# Shaping a minibinder against a Microvirga cold-shock protein

The starting design is an 89-residue minibinder that lays its third helix across the strands of its target, a cold-shock protein from Microvirga. Every structure and outcome here comes from prediction, and nothing has been measured.

Target sequence: MPHAFQVGQLVRATGKFSDRTGQDGVYEVVRLLPPDTDGVPKYRIRSQALGQERVVNQPEIAKGPQG

Starting design: MSSKEKVKEIFIAYLKSNVPPGKNDEFFAKQLEKYGIDLSKLPKKTKEYIYADFLSIAQNFQGGKKYKSADDMAKAGVKVLKKYGVKLN

Along the binder's helix 3, Y49 rests on target L33 and P34, A52 on target L33, and S56 on target V55. Binder Q59 lies against target R54 and hydrogen-bonds to the backbone of target E53 and V55. Salt bridges join binder D25 to target R44, E48 to target R31, D53 to target K42, and K65 to target E60.

Each design is made from the best so far, called the reference, and compared with it. Mutations are carried forward only when a design becomes the new reference.

## 1. D53E

What does D53E, a longer acid in helix 3, do to the starting design? It scores below the reference. Binder D53 pairs with target K42 while sitting near the like charge of target D36. Glutamate keeps the charge, but the complex can no longer be modelled reliably, so the extra reach may be awkward in this setting.

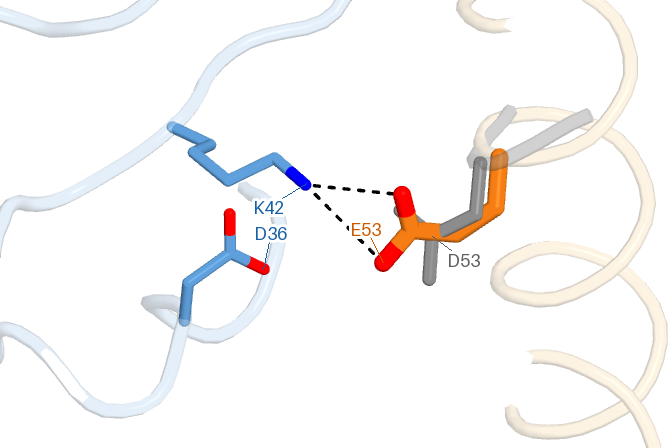
D53E beside target D36 and K42, with the old side chain in gray, the new one in orange and target residues in blue. The close-ups each come from a single predicted structure, whose polar contacts are dashed; the description keeps to bonds found in a majority of the models.

## 2. Y49W+D53E

What happens with Y49W+D53E, which also enlarges an aromatic ring in helix 3? The predicted effect is strongly negative. Tyrosine covers target L33 and P34, whereas the mutant finds no dependable placement. Larger side chains a turn apart may be hard to seat together on this version of the helix.

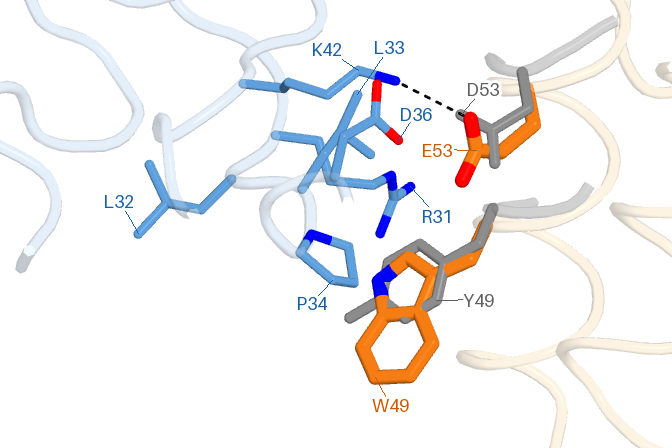
Y49W+D53E with target R31 to P34, D36 and K42.

## 3. Y84L

How much does Y84L, over in helix 4, matter? It is predicted to be very damaging. The tyrosine only grazes target P34, yet with leucine the binder's position becomes uncertain. So light a contact does not explain so large a loss.

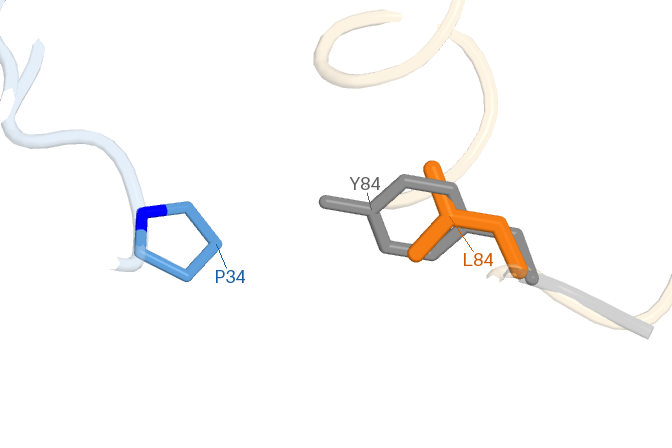
Y84L near target P34, with the variant laid onto the reference's pose.

## 4. L55Y

How does the design fare with L55Y, which adds a ring to helix 3? It scores far below the reference. Leucine brushes target R44, E53 and V55, and tyrosine yields no convincing complex. There may be too little room here for a rigid ring.

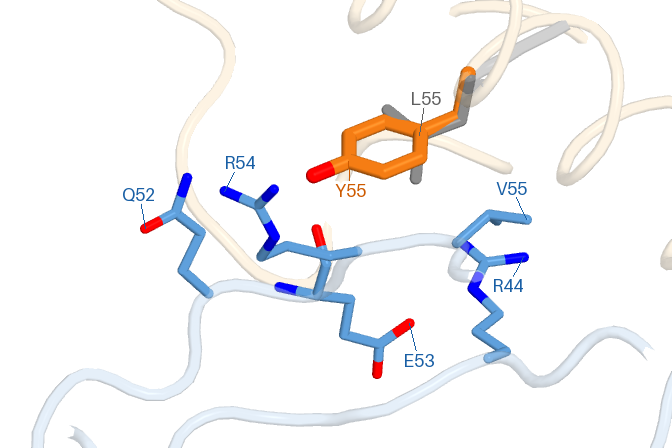
L55Y overlaid on the reference's pose, near target R44 and Q52 to V55.

## 5. E48Q+Q59V

What follows from E48Q+Q59V, toward opposite ends of helix 3? The pair is predicted to be severely damaging. Glutamine lacks the charge for E48's salt bridge to target R31, and valine lacks the amide with which Q59 bonds to the target backbone. The binder has no settled placement, and either loss could be responsible.

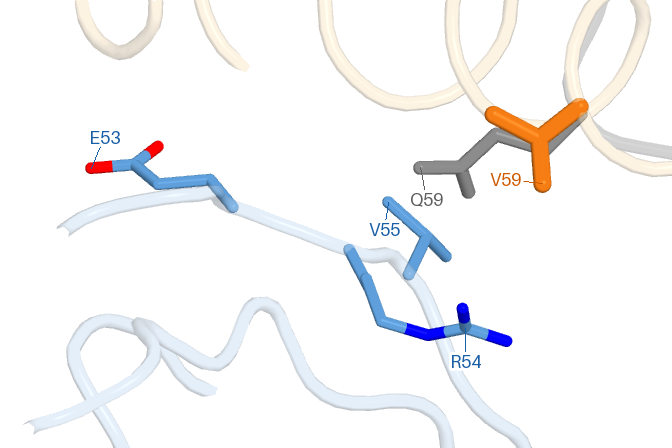
Q59V overlaid on the reference's pose, beside target E53, R54 and V55.

## 6. P21K+S56G

Where does P21K+S56G, changing a loop and helix 3, leave the design? It scores well below the reference. Binder P21 skims target L50, G51 and Q52, and S56 rests against target V55; the mutant cannot be placed with confidence. Losing proline and gaining glycine both loosen a backbone, which may contribute, though their effects cannot be separated.

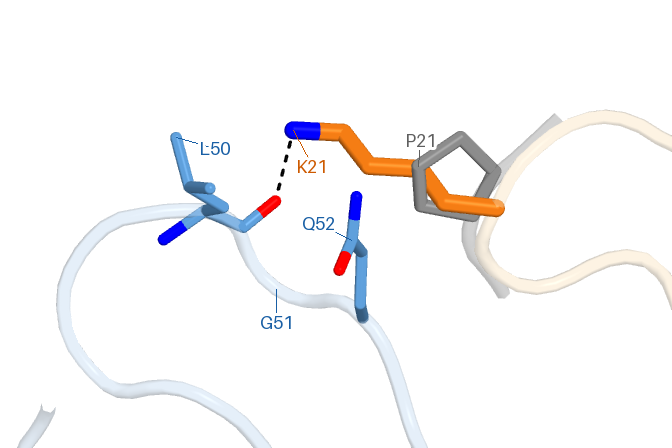
P21K beside target L50, G51 and Q52.

## 7. K65Y

Does K65Y, in the loop after helix 3, make a difference? It is predicted to be tolerated, scoring about level with the reference, and is not kept. Lysine pairs with target E60 but lies near the positive target R54. Tyrosine instead leans on target R20. The new packing and the relief from repulsion may roughly repay the lost salt bridge.

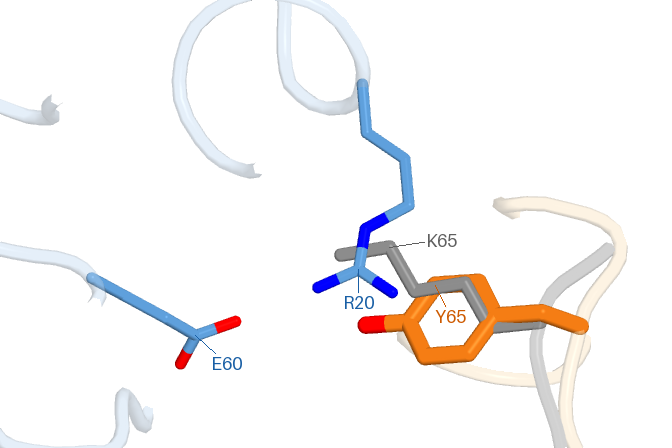
K65Y with target R20 and E60.

## 8. G63E

What comes of G63E, an acid at the end of helix 3? The design scores above the reference and takes its place. Glycine makes only glancing contact with target R20, while glutamate reaches target R54 and forms a salt bridge. Giving that arginine an opposite charge is the likely benefit. Elsewhere, binder E48 now also nestles against target R31.

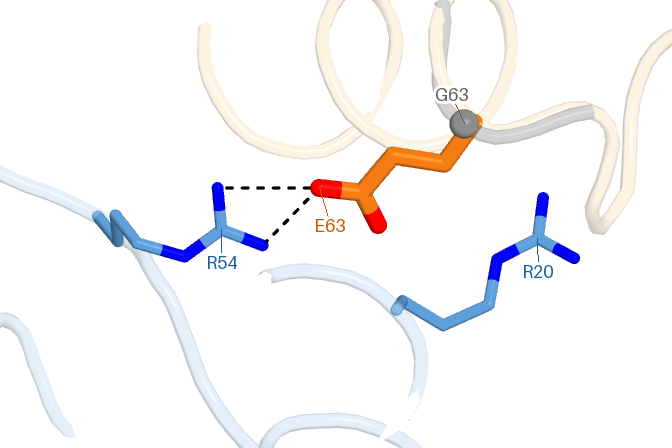
G63E with target R20 and R54.

## 9. E48A+A52V

With G63E in place, how does the more hydrophobic E48A+A52V compare? Its predicted effect is sharply negative. Alanine cannot supply E48's salt bridge to target R31. Valine puts a branched side chain, less suited to helices, where A52 meets target L33. No reliable complex emerges, and the blame cannot be divided.

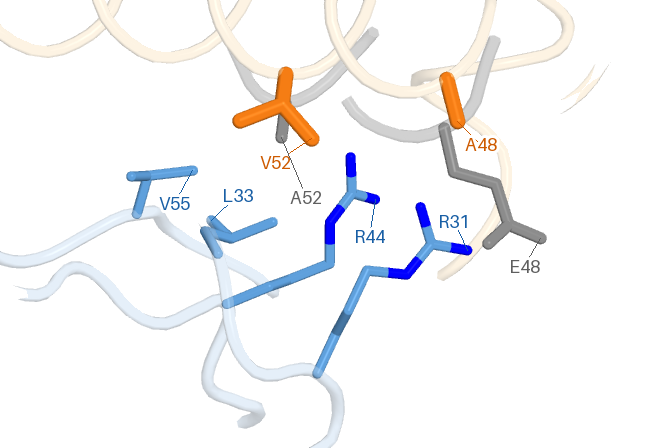
E48A+A52V among target R31, L33, R44 and V55.

## 10. Y49W+D53E

What does Y49W+D53E do on a reference that carries G63E? It scores far below that reference. The original residues hold target L33, P34 and K42, while their replacements leave the docking uncertain. The added salt bridge at the helix's far end appears insufficient to accommodate them.

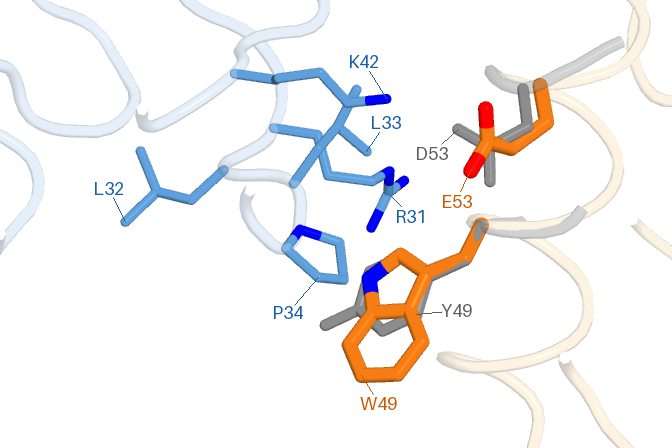
Y49W+D53E facing target R31 to P34 and K42.

## 11. Y49I+S56I

How does helix 3 respond to Y49I+S56I? The combination is predicted to be highly damaging. Binder Y49 and S56 face nonpolar target residues, L33 and P34 for the former and V55 for the latter, yet the isoleucines give no trustworthy arrangement. Shape may count for more than hydrophobicity at one or both sites.

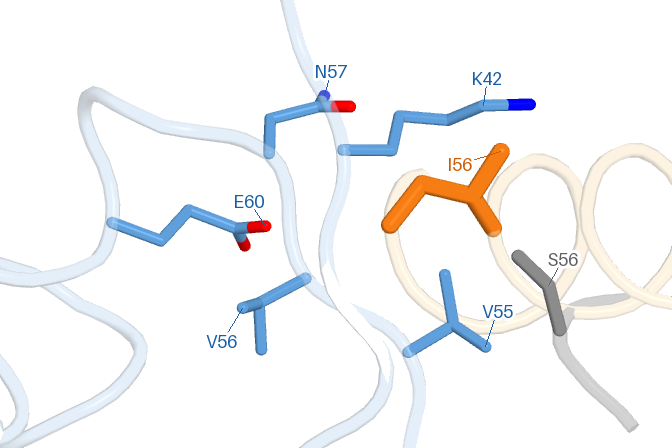
S56I near target K42, V55, V56, N57 and E60.

## 12. Y49W

What about Y49W alone? It scores about the same as the reference, which stands. Tryptophan keeps the contact with target P34 but gives up L33. Meanwhile binder E63 settles against target R20, and binder K65 no longer sits close to target R54. The larger ring is thus tolerated here, and the drop in design 10 depends on D53E being present.

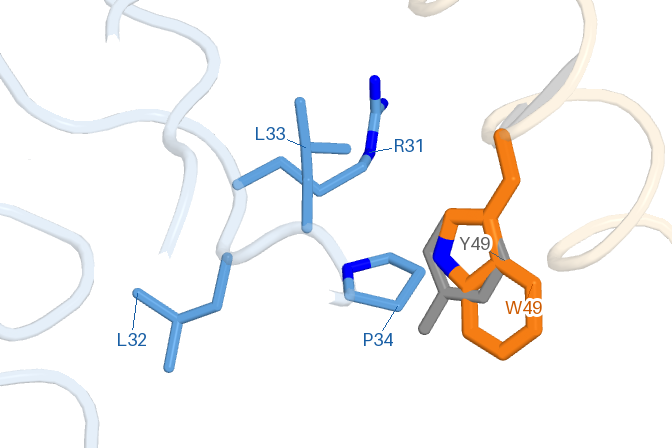
Y49W beside target R31, L32, L33 and P34.

## 13. L55I+K66Q

Do the modest changes of L55I+K66Q move the result? Their predicted effect is strongly negative. Binder L55 lightly meets target R44 and E53 to V55, and loop residue K66 has no lasting partner on the target. The mutant's placement is unreliable, which these sparse contacts do not explain.

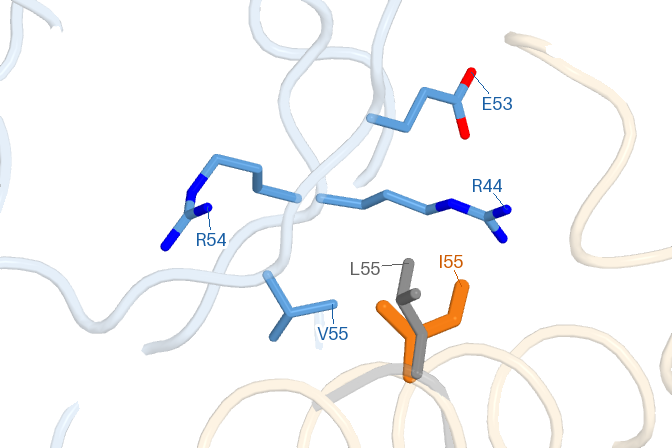
L55I with target R44, E53, R54 and V55.

## 14. A52D

What happens when A52D puts a charge in the middle of helix 3? It is predicted to be advantageous, and joins G63E in the reference. Alanine simply rests on target L33. Aspartate keeps that contact, lies against target R44, and forms salt bridges with target R31 and R44. A short acid seems well suited to the space between these arginines.

Nearby, binder D25 gains a salt bridge to target R31 and binder L55 closes against target R44, while binder Y49 loses touch with target L33.

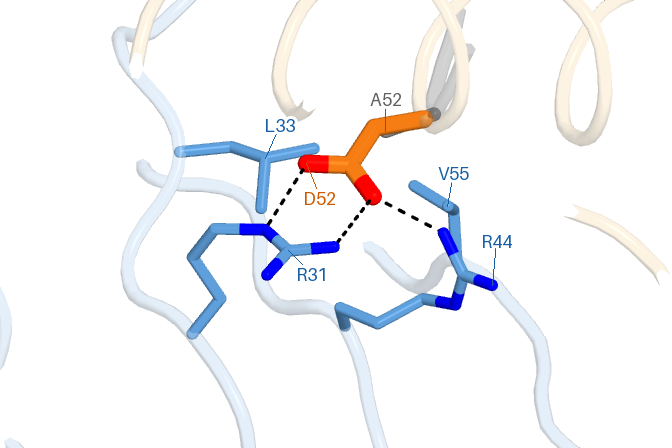
A52D among target R31, L33, R44 and V55.

## 15. Y49F+L55S

How does Y49F+L55S, which trims both side chains, turn out? It scores far below the reference. Phenylalanine removes the hydroxyl from the ring lying on target P34, and serine removes most of the side chain lying on target R44. With no dependable model of the complex, it is unclear which matters more.

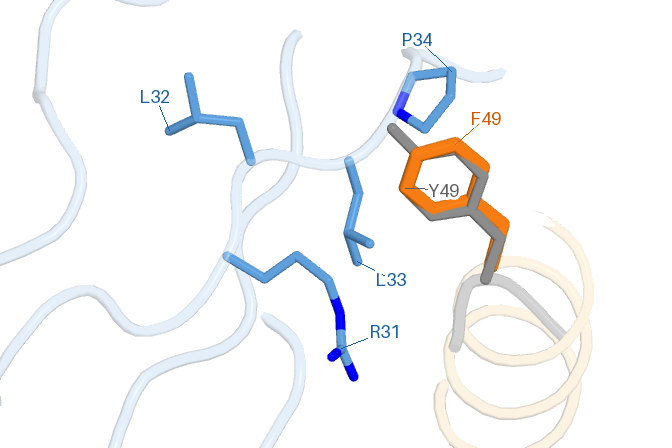
Y49F beside target R31 to P34.

## 16. Y49W+D53E

What does Y49W+D53E do on a reference that also carries A52D? The predicted effect is positive, and both mutations are carried forward. Where tyrosine contacts only target P34, tryptophan covers L33 and P34 and hydrogen-bonds to the backbone of target L32. Binder E53 preserves the salt bridge to target K42, although it comes near the like charge of target D36.

Only A52D separates this design from design 10. Anchoring the helix to the target's arginines may position it so that the larger residues fit.

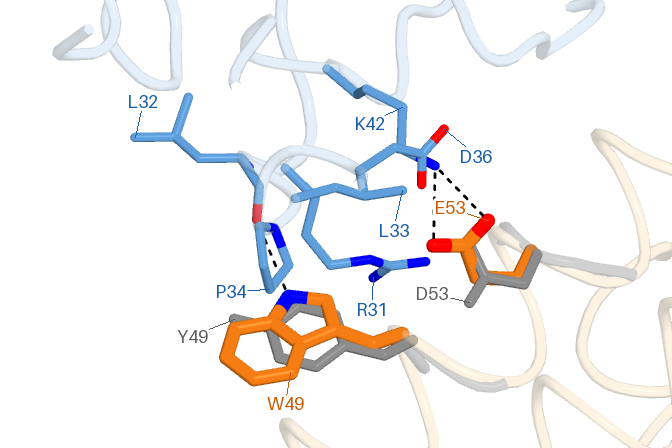
Y49W+D53E against target R31 to P34, D36 and K42.

## 17. L55K+Q59L

What is the effect of L55K+Q59L, a turn apart on helix 3? The pair is predicted to be very damaging. Binder L55 lies against target R44, but lysine finds no consistent partner, perhaps because the arginine repels it. Binder L59 still touches target R54 but cannot make glutamine's hydrogen bonds to the backbone.

The whole binder shifts. Its S56 gains contacts with target R54 and V55, but D25 loses its salt bridges, P21 leaves target Q52, and K65 approaches the like charge of target R54. Either mutation could drive this.

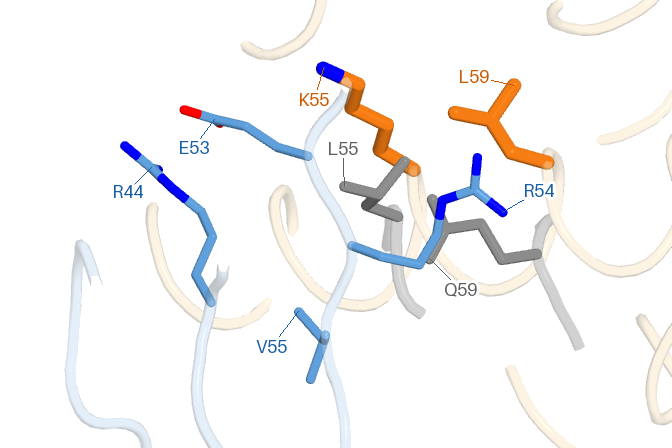
L55K+Q59L with target R44, E53, R54 and V55.

## 18. L55D+K65Y

And how does L55D+K65Y compare? It scores above the reference and replaces it. Aspartate turns leucine's packing against target R44 into a salt bridge. Binder K65 has no stable target contact by this stage, whereas tyrosine lies along target R20.

Binder W49 also gains contact with target R31, binder E53 with target L33, and binder N60 hydrogen-bonds to target R20. Binder D25 gives up its salt bridges, and P21 its contact with target Q52. Both mutations plausibly help, but neither is tested alone on this reference.

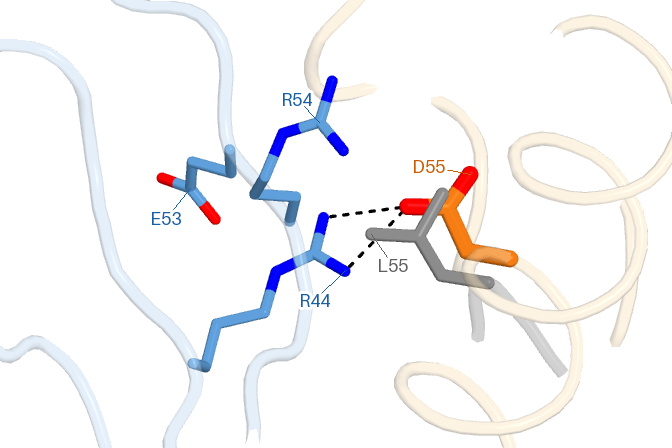
L55D beside target R44, E53 and R54.

## The resulting binder

Design 18 is the best overall. It carries Y49W+A52D+D53E+L55D+G63E+K65Y and scores far above the start, with a confidently predicted interface.

Final design: MSSKEKVKEIFIAYLKSNVPPGKNDEFFAKQLEKYGIDLSKLPKKTKEWIYDEFDSIAQNFQEGYKYKSADDMAKAGVKVLKKYGVKLN

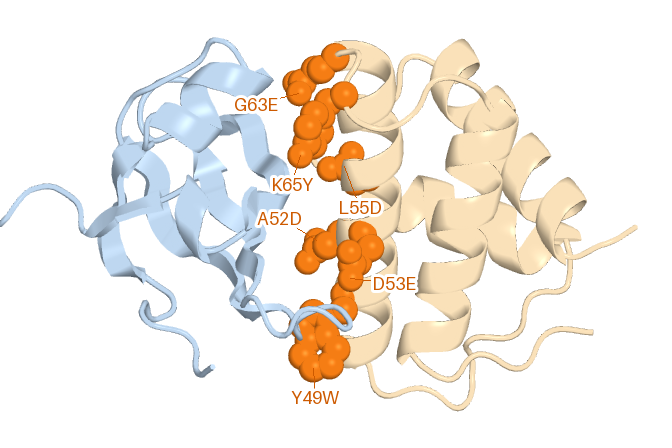
The whole final complex, with the target in pale blue, the binder in pale orange and side chains that differ from the start as orange spheres.

## What this target wants from a binder

The predictions favor an acidic helix laid across the target's basic side chains. Binder E48 pairs with target R31, D52 with target R31 and R44, E53 with target K42, D55 with target R44, and E63 with target R54. The evidence is cleanest for A52D and G63E, each advantageous as a single mutation.

Around these charges, the models favor aromatic rings: binder W49 over target R31 to P34, Y65 against target R20, and Y84 on target P34. Binder K83 supports that last patch, bonding to the backbone of target P34 and P35 and pairing with target D36. The small binder S56 stays on target V55, and Q59 stays against target R54, though without its initial backbone hydrogen bonds.

The predictions disfavor Y84L and L55Y. Designs that remove the acid at binder position 48, replace S56 or Q59, or put isoleucine, serine or lysine at position 55 also score far lower, although each carries a second mutation. Context matters as well: Y49W+D53E is favored only once aspartate occupies binder position 52.